# Antibody Fv variants against the ubiquitin-like domain of Arabidopsis ubiquitin carboxyl-terminal hydrolase 6

The target was the ubiquitin-like domain of ubiquitin carboxyl-terminal hydrolase 6 from *Arabidopsis thaliana*. The site comprised a largely hydrophobic helical face and neighbouring strand and loop segments, bordered by acidic side chains.

Target sequence: PTVSVKWQKKVLDGIEIDVSLPPYVFKAQLYDLTGVPPERQKIMVKGGLLKDDGDWAAIGVKDGQKLMMMGTADEI

Starting Fv: VH: QVQLQESGPGLVKPSQTLSLTCSFSGFSPSTSSITIGWIRQPSGKGLEWLAHIFYKDKKIYNPSLKSRLTISKDTSKNQVSLKITSVTAADTAVYFCAHLNIWYRSFDYWGQGTLVTVSS VL: DIQMTQSTSSLSASVGDRVTITCRASQSIDKRLNWYQQKPGKAVKLLIYYASTLQSGVPSRFSGSGSGTDYTLTISSLQQEDFATYFCQQDYSFLPTFGQGTKLEIK

Backbone model:
Amino acid sequence: PTVSVKWQKKVLDGIEIDVSLPPYVFKAQLYDLTGVPPERQKIMVKGGLLKDDGDWAAIGVKDGQKLMMMGTADEI
Amino acid sequence: QVQLQESGPGLVKPSQTLSLTCSFSGFSPSTSSITIGWIRQPSGKGLEWLAHIFYKDKKIYNPSLKSRLTISKDTSKNQVSLKITSVTAADTAVYFCAHLNIWYRSFDYWGQGTLVTVSS
Amino acid sequence: DIQMTQSTSSLSASVGDRVTITCRASQSIDKRLNWYQQKPGKAVKLLIYYASTLQSGVPSRFSGSGSGTDYTLTISSLQQEDFATYFCQQDYSFLPTFGQGTKLEIK
């Protein structure tokens, strides 16, 4: 599925989630886009914060879903 | 059976670009989830992580070296390459590539390493 | 960065001894710690991940324990083939870091 992620005042569209992989990979994608390392990413999903080793099937992310992320980017 | 092997130039002069190749096999051809990292070890010293490349070419670099590193993957050849620009004697090391198990976050398979010496 | 410290750089022991190698993190890493074995000229081998889980194919004489900042690798009865350097590595942070290594010498 493809999702959008809101971070601060930005909306990151077209983020593809491969549900056969751990959420850790999704967090690595967001790190590349935002500079927020995965350990500082707070992403709310159904049932609470997204865990690095969570099960996408149990979480139930849907195509077009809008997610919110909190976290501070690494300073350059 | 998963196997990785590093290939490199052996000797590189200061200020040049060091190019390394990791050839891997034993993974399913249908999977794009293979994550390869590069780790180096100067003589008699510890291990220093350099970079990962994830599926779909997502790339993560050691911040202290990021400006000099480029990692890339050629899926058709089962190869991952690392370039280090503007090398100095501090870049002399044995260079390893390794598979990162993205579920357990451990480097579960490593190559034997290739020595690169930076010398005038 | 999370710094990993192996306070002992080399250790001598005899075949049959029980050997303990220690590793300390600069902050709590919630058991996100791996152990590796390195022999000259050979590929590095993963021994233990998640502090205490034995990698497939690794002899049961190897074990890991610890929590928080302090972790140990134990070899319960040292064998001649265990002469090697042992590294810890944290994967709590997205940016992995390694200990300096402990060289195990067999007398």

All structures and outcomes described here were computed from models of the interface, and none was measured. Numbering is sequential along each chain. Binder residues are marked VH or VL, and unmarked residues belong to the target. Each round modified the incumbent, the best design so far, and was compared with it.

## CDR-H2 and the CDR-H3 salt bridge

Round 1 changed VH phenylalanine 54 to tyrosine and VH tyrosine 55 to serine, and came out behind in the prediction. VH Phe54 had rested on Ala28, and VH Tyr55 on Asp18, Leu21 and Val25. The variant could not be placed reliably, perhaps because both substitutions made the cover over this hydrophobic patch more polar.

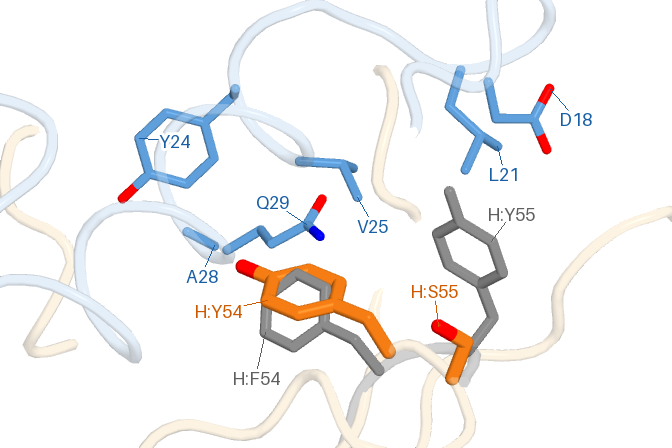
VH phenylalanine 54 to tyrosine and tyrosine 55 to serine near Leu21, Val25 and Ala28, with old side chains gray, new ones orange and target residues blue. Each close-up shows one of several predicted models, with close polar atoms joined by dashes; only those that persist from model to model count as bonds in the text.

In round 2, VH phenylalanine 54 to tyrosine with VH arginine 105 to glutamine was predicted to be damaging. VH Arg105 had lain against Tyr24 and formed a salt bridge with Asp52, which neutral glutamine cannot do. No dependable binding mode emerged.

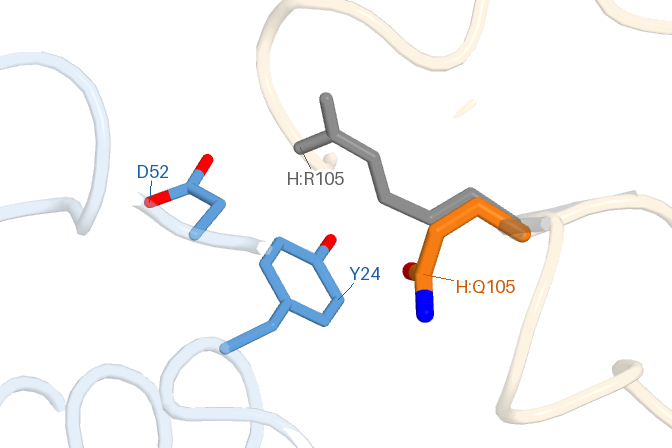
VH arginine 105 to glutamine, overlaid on the incumbent's pose beside Tyr24 and Asp52.

Round 3 combined VH lysine 58 to glutamine with VH arginine 105 to glutamate, and the variant was expected to be a weaker binder. VH Lys58 had only grazed Gln29 and Asp32, whereas the glutamate replaced the partner of Asp52 with a like charge. Repulsion was plausible, although the pose was uncertain.

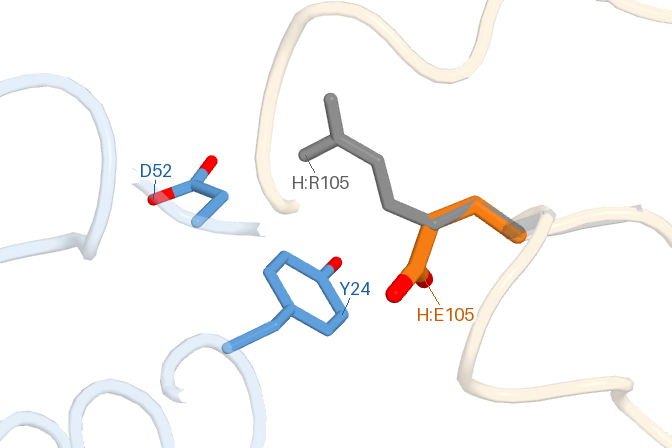
VH arginine 105 to glutamate, overlaid on the incumbent's pose beside Tyr24 and Asp52.

## The helical face and its edges

Round 4, VH isoleucine 102 to valine with VL phenylalanine 94 to isoleucine, came out ahead in the prediction and became the incumbent. VH Val102 retained the contacts with Pro22 and Val25. VL Ile94 still met Tyr24, Tyr31 and Pro38, but in this model lacked the Ala28 contact and the backbone hydrogen bond to Glu39. The contacts did not explain the gain.

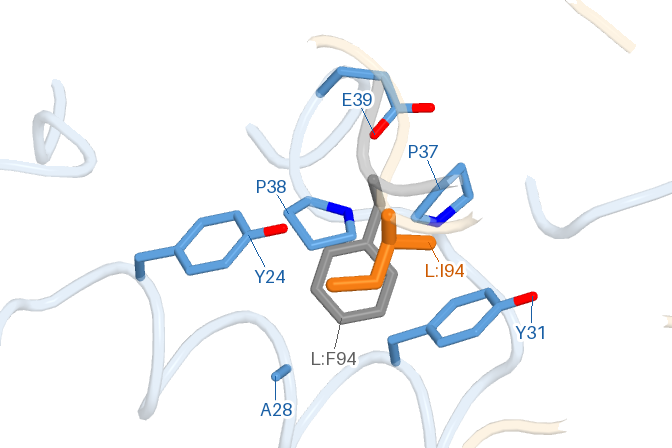
VL phenylalanine 94 to isoleucine among Tyr24, Ala28, Tyr31 and Pro38.

In round 5, VH tyrosine 55 to tryptophan and VH lysine 59 to glycine were together predicted to be advantageous, and both were carried forward. The tyrosine had touched Asp18 and Leu21, while the tryptophan found no consistent partner, and VH position 59 stayed marginal to Asp32. VH Phe54 gained Val25, and VH Lys58 lost Gln29. The source of the benefit was unclear.

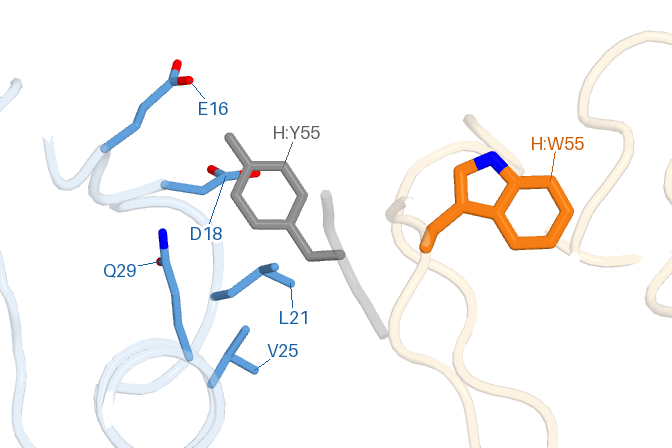
VH tyrosine 55 to tryptophan near Asp18, Leu21 and Val25.

Round 6 introduced VL tyrosine 92 to proline and VL isoleucine 94 to arginine, and fell far behind in the prediction. In the incumbent, VL Tyr92 met Glu39, and VL Ile94 sat among Tyr24, Ala28, Tyr31 and Pro38. The variant had no reliable pose. Charge probably suited that hydrophobic cluster poorly, and proline may have distorted the loop.

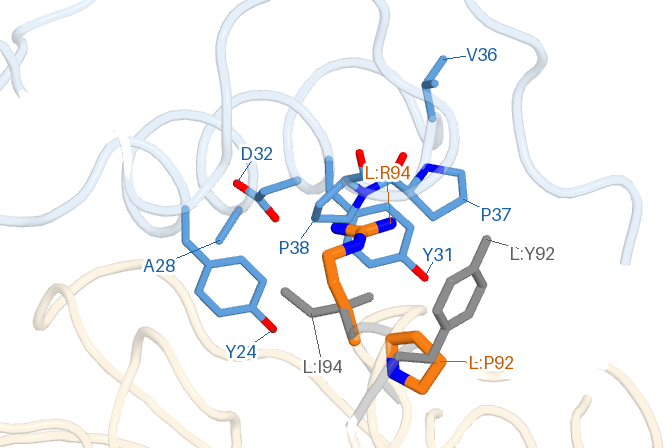
VL isoleucine 94 to arginine and tyrosine 92 to proline, overlaid on the incumbent's pose near Tyr24, Tyr31 and Pro38.

With VH lysine 58 to leucine and VL isoleucine 94 to arginine, the round 7 variant was expected to be a much weaker binder. It gave up the lysine, by then salt-bridged to Asp32, and could not be positioned with confidence. The arginine shared with round 6 was the likelier cause, though it was never tested alone.

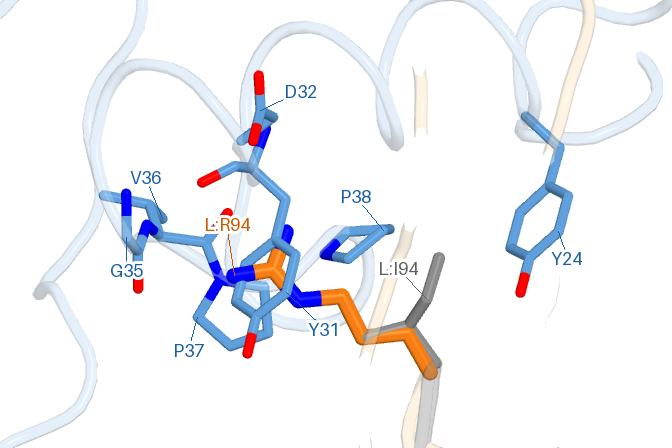
VL isoleucine 94 to arginine, overlaid on the incumbent's pose near Tyr31, Asp32 and Pro38.

Round 8, VH arginine 105 to alanine with VL serine 93 to lysine, was predicted to be severely damaging. VL Ser93 had only brushed Glu39, while VH Arg105 had engaged Tyr24 and Asp52. Alanine lacks both its reach and its charge, which may explain why the placement became uncertain.

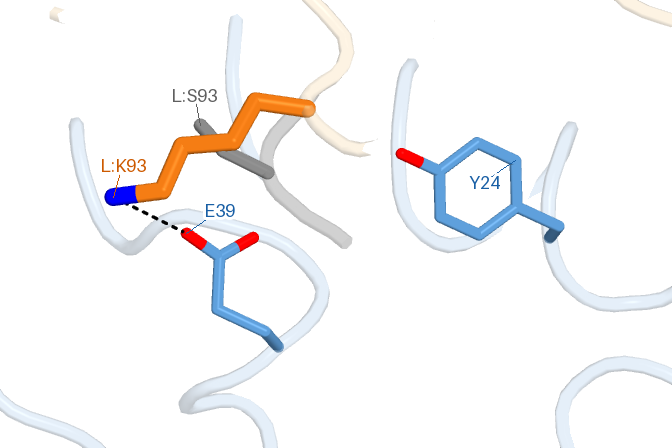
VL serine 93 to lysine near Tyr24 and Glu39.

Round 9 changed VH lysine 58 to leucine and VH isoleucine 60 to valine; the variant was expected to be a stronger binder and became the incumbent. VH Leu58 traded the Asp32 salt bridge for packing along Ala28, Gln29 and Asp32, and VH Val60 kept Tyr31. Elsewhere, VH Phe54 exchanged Val25 for Tyr24, VH Trp55 gained Val25, and VH Trp103 gained Asp53. Broader nonpolar cover of the helix may have outweighed the lost ion pair.

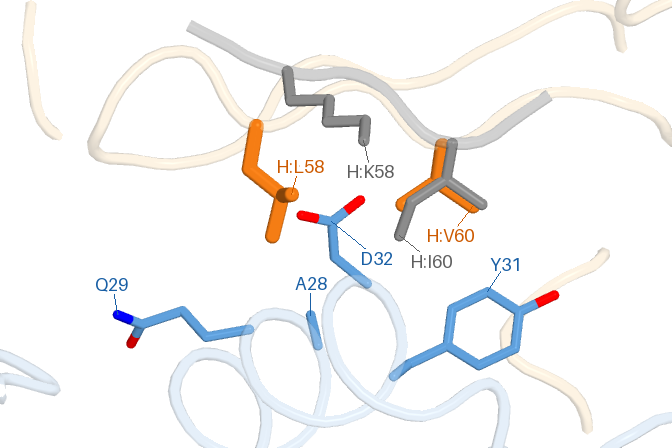
VH lysine 58 to leucine and isoleucine 60 to valine beside Ala28, Gln29, Tyr31 and Asp32.

## The strand and the Leu21 loop

In round 10, VH tryptophan 55 to lysine with VL isoleucine 94 to leucine came out behind in the prediction. VH Trp55 by now spanned Glu16, Ile17, Asp18, Leu21, Val25 and Gln29, whereas lysine merely skimmed Gln29. VH Lys56 also lost its salt bridge to Glu16. VL Leu94 added Tyr24 and VH Phe54 added Val25, apparently without making up the loss.

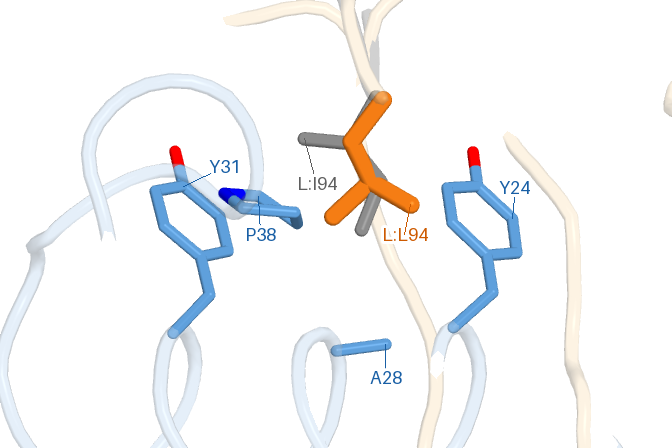
VL isoleucine 94 to leucine among Tyr24, Ala28, Tyr31 and Pro38.

Round 11 reverted VH leucine 58 to lysine and VH valine 102 to isoleucine, a pair predicted to be highly damaging. The lysine recovered the Asp32 salt bridge but left Ala28 and Gln29, while VH Ile102 kept Pro22 and Val25. VL Ser93 gained a hydrogen bond to Glu39, but VH Ser33 lost Leu21, VH Trp55 lost Ile17, and VH Trp103 lost Asp53. Added polar bonds seemed a poor exchange for this packing.

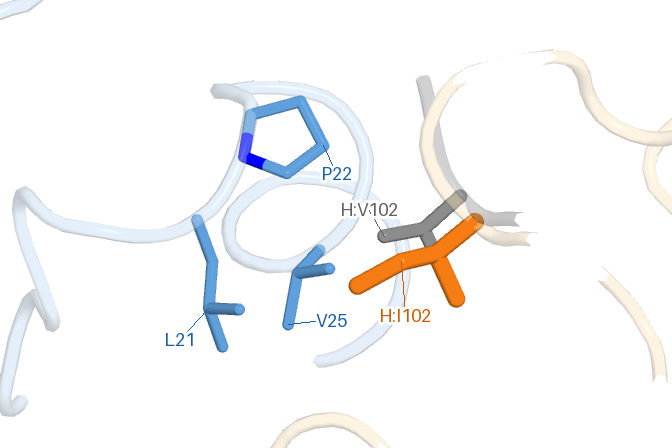
VH valine 102 to isoleucine near Leu21, Pro22 and Val25.

VH tryptophan 55 to arginine and VH tryptophan 103 to tyrosine, in round 12, were expected to give a weaker binder. The arginine retained only Gln29, and the bridge from VH Lys56 to Glu16 again disappeared. VH Tyr103 kept Pro22 and hydrogen-bonded to the Ser20 backbone, but lost Leu21 and Asp53. As in round 10, positive charge appeared unable to replace a broad indole ring, despite the nearby acids.

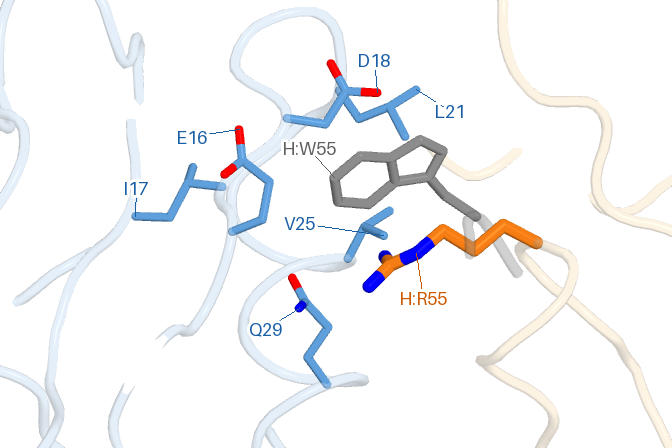
VH tryptophan 55 to arginine near Glu16, Asp18, Leu21 and Gln29.

Round 13, VH serine 33 to glutamate with VL serine 93 to alanine, was predicted to be tolerated but about neutral, so the incumbent stayed. The glutamate kept Leu21 and hydrogen-bonded to Ser20, but approached the like-charged Asp18. VL Ala93 remained peripheral, VL Ile94 gained a backbone hydrogen bond to Glu39, and VH Trp55 lost Val25. These effects may have cancelled.

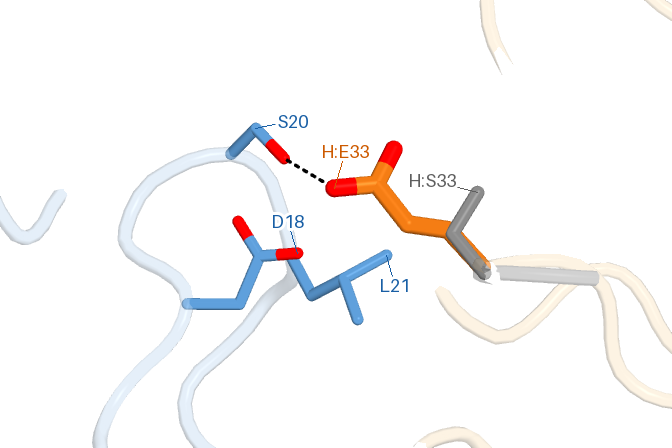
VH serine 33 to glutamate beside Asp18, Ser20 and Leu21.

Round 14 paired VH serine 33 to arginine with VH tryptophan 103 to valine and came out far behind in the prediction. The arginine formed a salt bridge with Asp18, but valine scarcely reached Pro22, where tryptophan had covered Leu21, Pro22 and Asp53. VH Trp55 also lost Ile17, Val25 and Gln29. The new ion pair apparently could not offset the reduced aromatic packing.

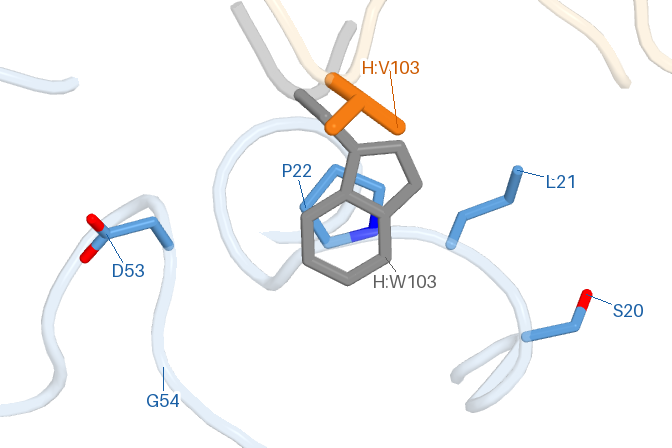
VH tryptophan 103 to valine near Leu21, Pro22 and Asp53.

## CDR-L3 and its VH neighbours

In round 15, VH arginine 105 to leucine with VL isoleucine 94 to threonine was expected to yield a far weaker binder. No trustworthy pose was obtained. Leucine could not pair with Asp52, and threonine offered less hydrophobic surface to Ala28, Tyr31 and Pro38, so either could have contributed.

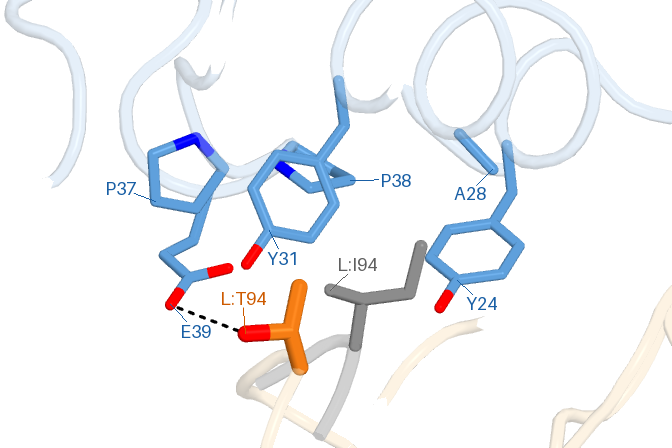
VL isoleucine 94 to threonine near Ala28, Tyr31 and Pro38.

Round 16 changed VH leucine 58 to lysine and VL tyrosine 92 to lysine, and was predicted to be strongly damaging. Neither lysine formed a salt bridge: VH Lys58 touched only Gln29, and VL Lys92 hardly reached Glu39, against which the tyrosine had rested. The Fv shifted, separating VH Ser33 from Leu21 and VH Trp103 from Asp53. Packing again seemed to matter more than complementary charge.

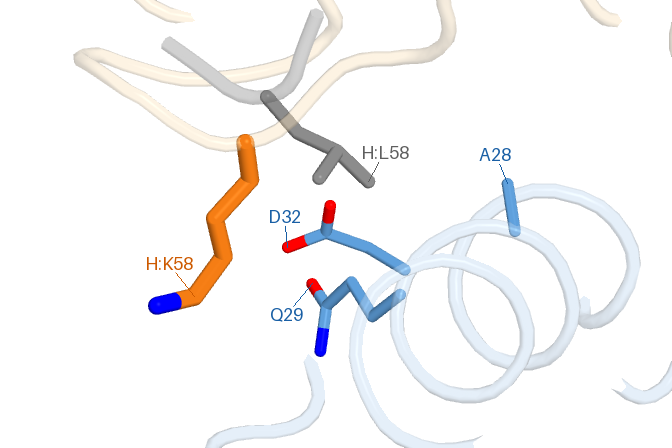
VH leucine 58 to lysine beside Ala28, Gln29 and Asp32.

Round 17, VH phenylalanine 54 to tyrosine with VL isoleucine 94 to leucine, came out behind in the prediction. VH Tyr54 kept Ala28 but exchanged Tyr24 for Val25, while VL Leu94 added packing and a backbone hydrogen bond to Tyr24. VH Trp55 lost Glu16, Ile17 and Asp18, suggesting that changes at the helix cost contact at the strand.

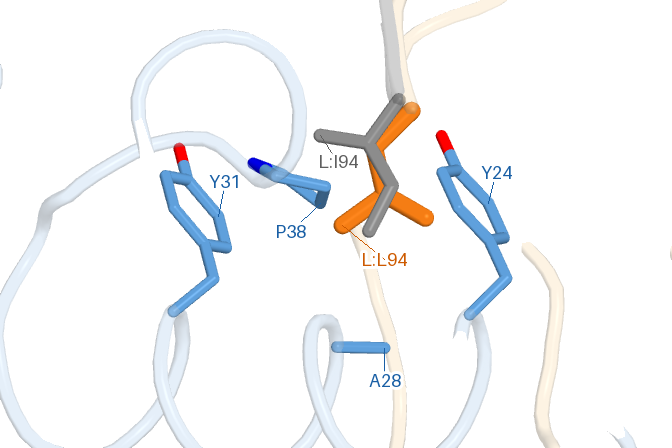
VL isoleucine 94 to leucine beside Tyr24, Ala28, Tyr31 and Pro38.

## The whole interface

The round 9 design was the best overall and came out far ahead of the start in the prediction. It carried VH Trp55, Leu58, Gly59, Val60 and Val102, together with VL Ile94.

Final Fv: VH: QVQLQESGPGLVKPSQTLSLTCSFSGFSPSTSSITIGWIRQPSGKGLEWLAHIFWKDLGVYNPSLKSRLTISKDTSKNQVSLKITSVTAADTAVYFCAHLNVWYRSFDYWGQGTLVTVSS VL: DIQMTQSTSSLSASVGDRVTITCRASQSIDKRLNWYQQKPGKAVKLLIYYASTLQSGVPSRFSGSGSGTDYTLTISSLQQEDFATYFCQQDYSILPTFGQGTKLEIK

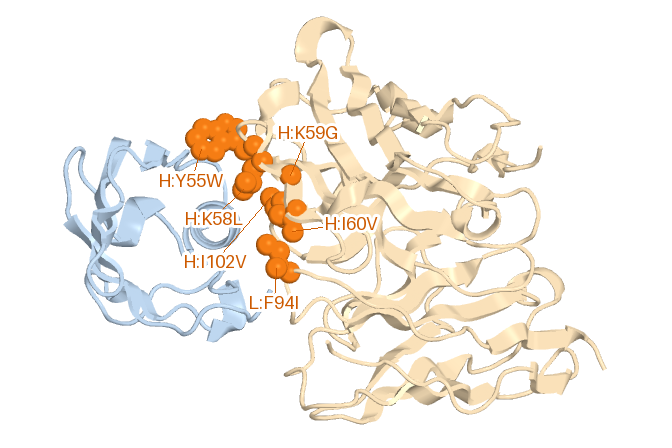
The final complex, with the target pale blue, the binder pale orange and side chains differing from the start as orange spheres.

The predictions favored broad hydrophobic cover of this target. Aromatic side chains suited VH Trp55 across the strand and helix, VH Trp103 over Leu21 and Pro22, and VH Phe54 against Tyr24 and Ala28. Aliphatic ones suited VH Leu58 along the helix and VL Ile94 beside Tyr31 and Pro38, with valine sufficient at VH positions 60 and 102. At the rim, the favored design paired VH Arg105 with Asp52 and VH Lys56 with Glu16, and rested VL Tyr92 on Glu39.

The predictions disfavored every variant that replaced VH Arg105 or either interface tryptophan, put tyrosine at VH position 54, restored lysine at VH position 58, or placed arginine, threonine or leucine at VL position 94. Because substitutions always came in pairs, their individual contributions remained inferences. Overall, the models favored keeping the salt bridges to Asp52 and Glu16 and adding no further charge at the expense of packing.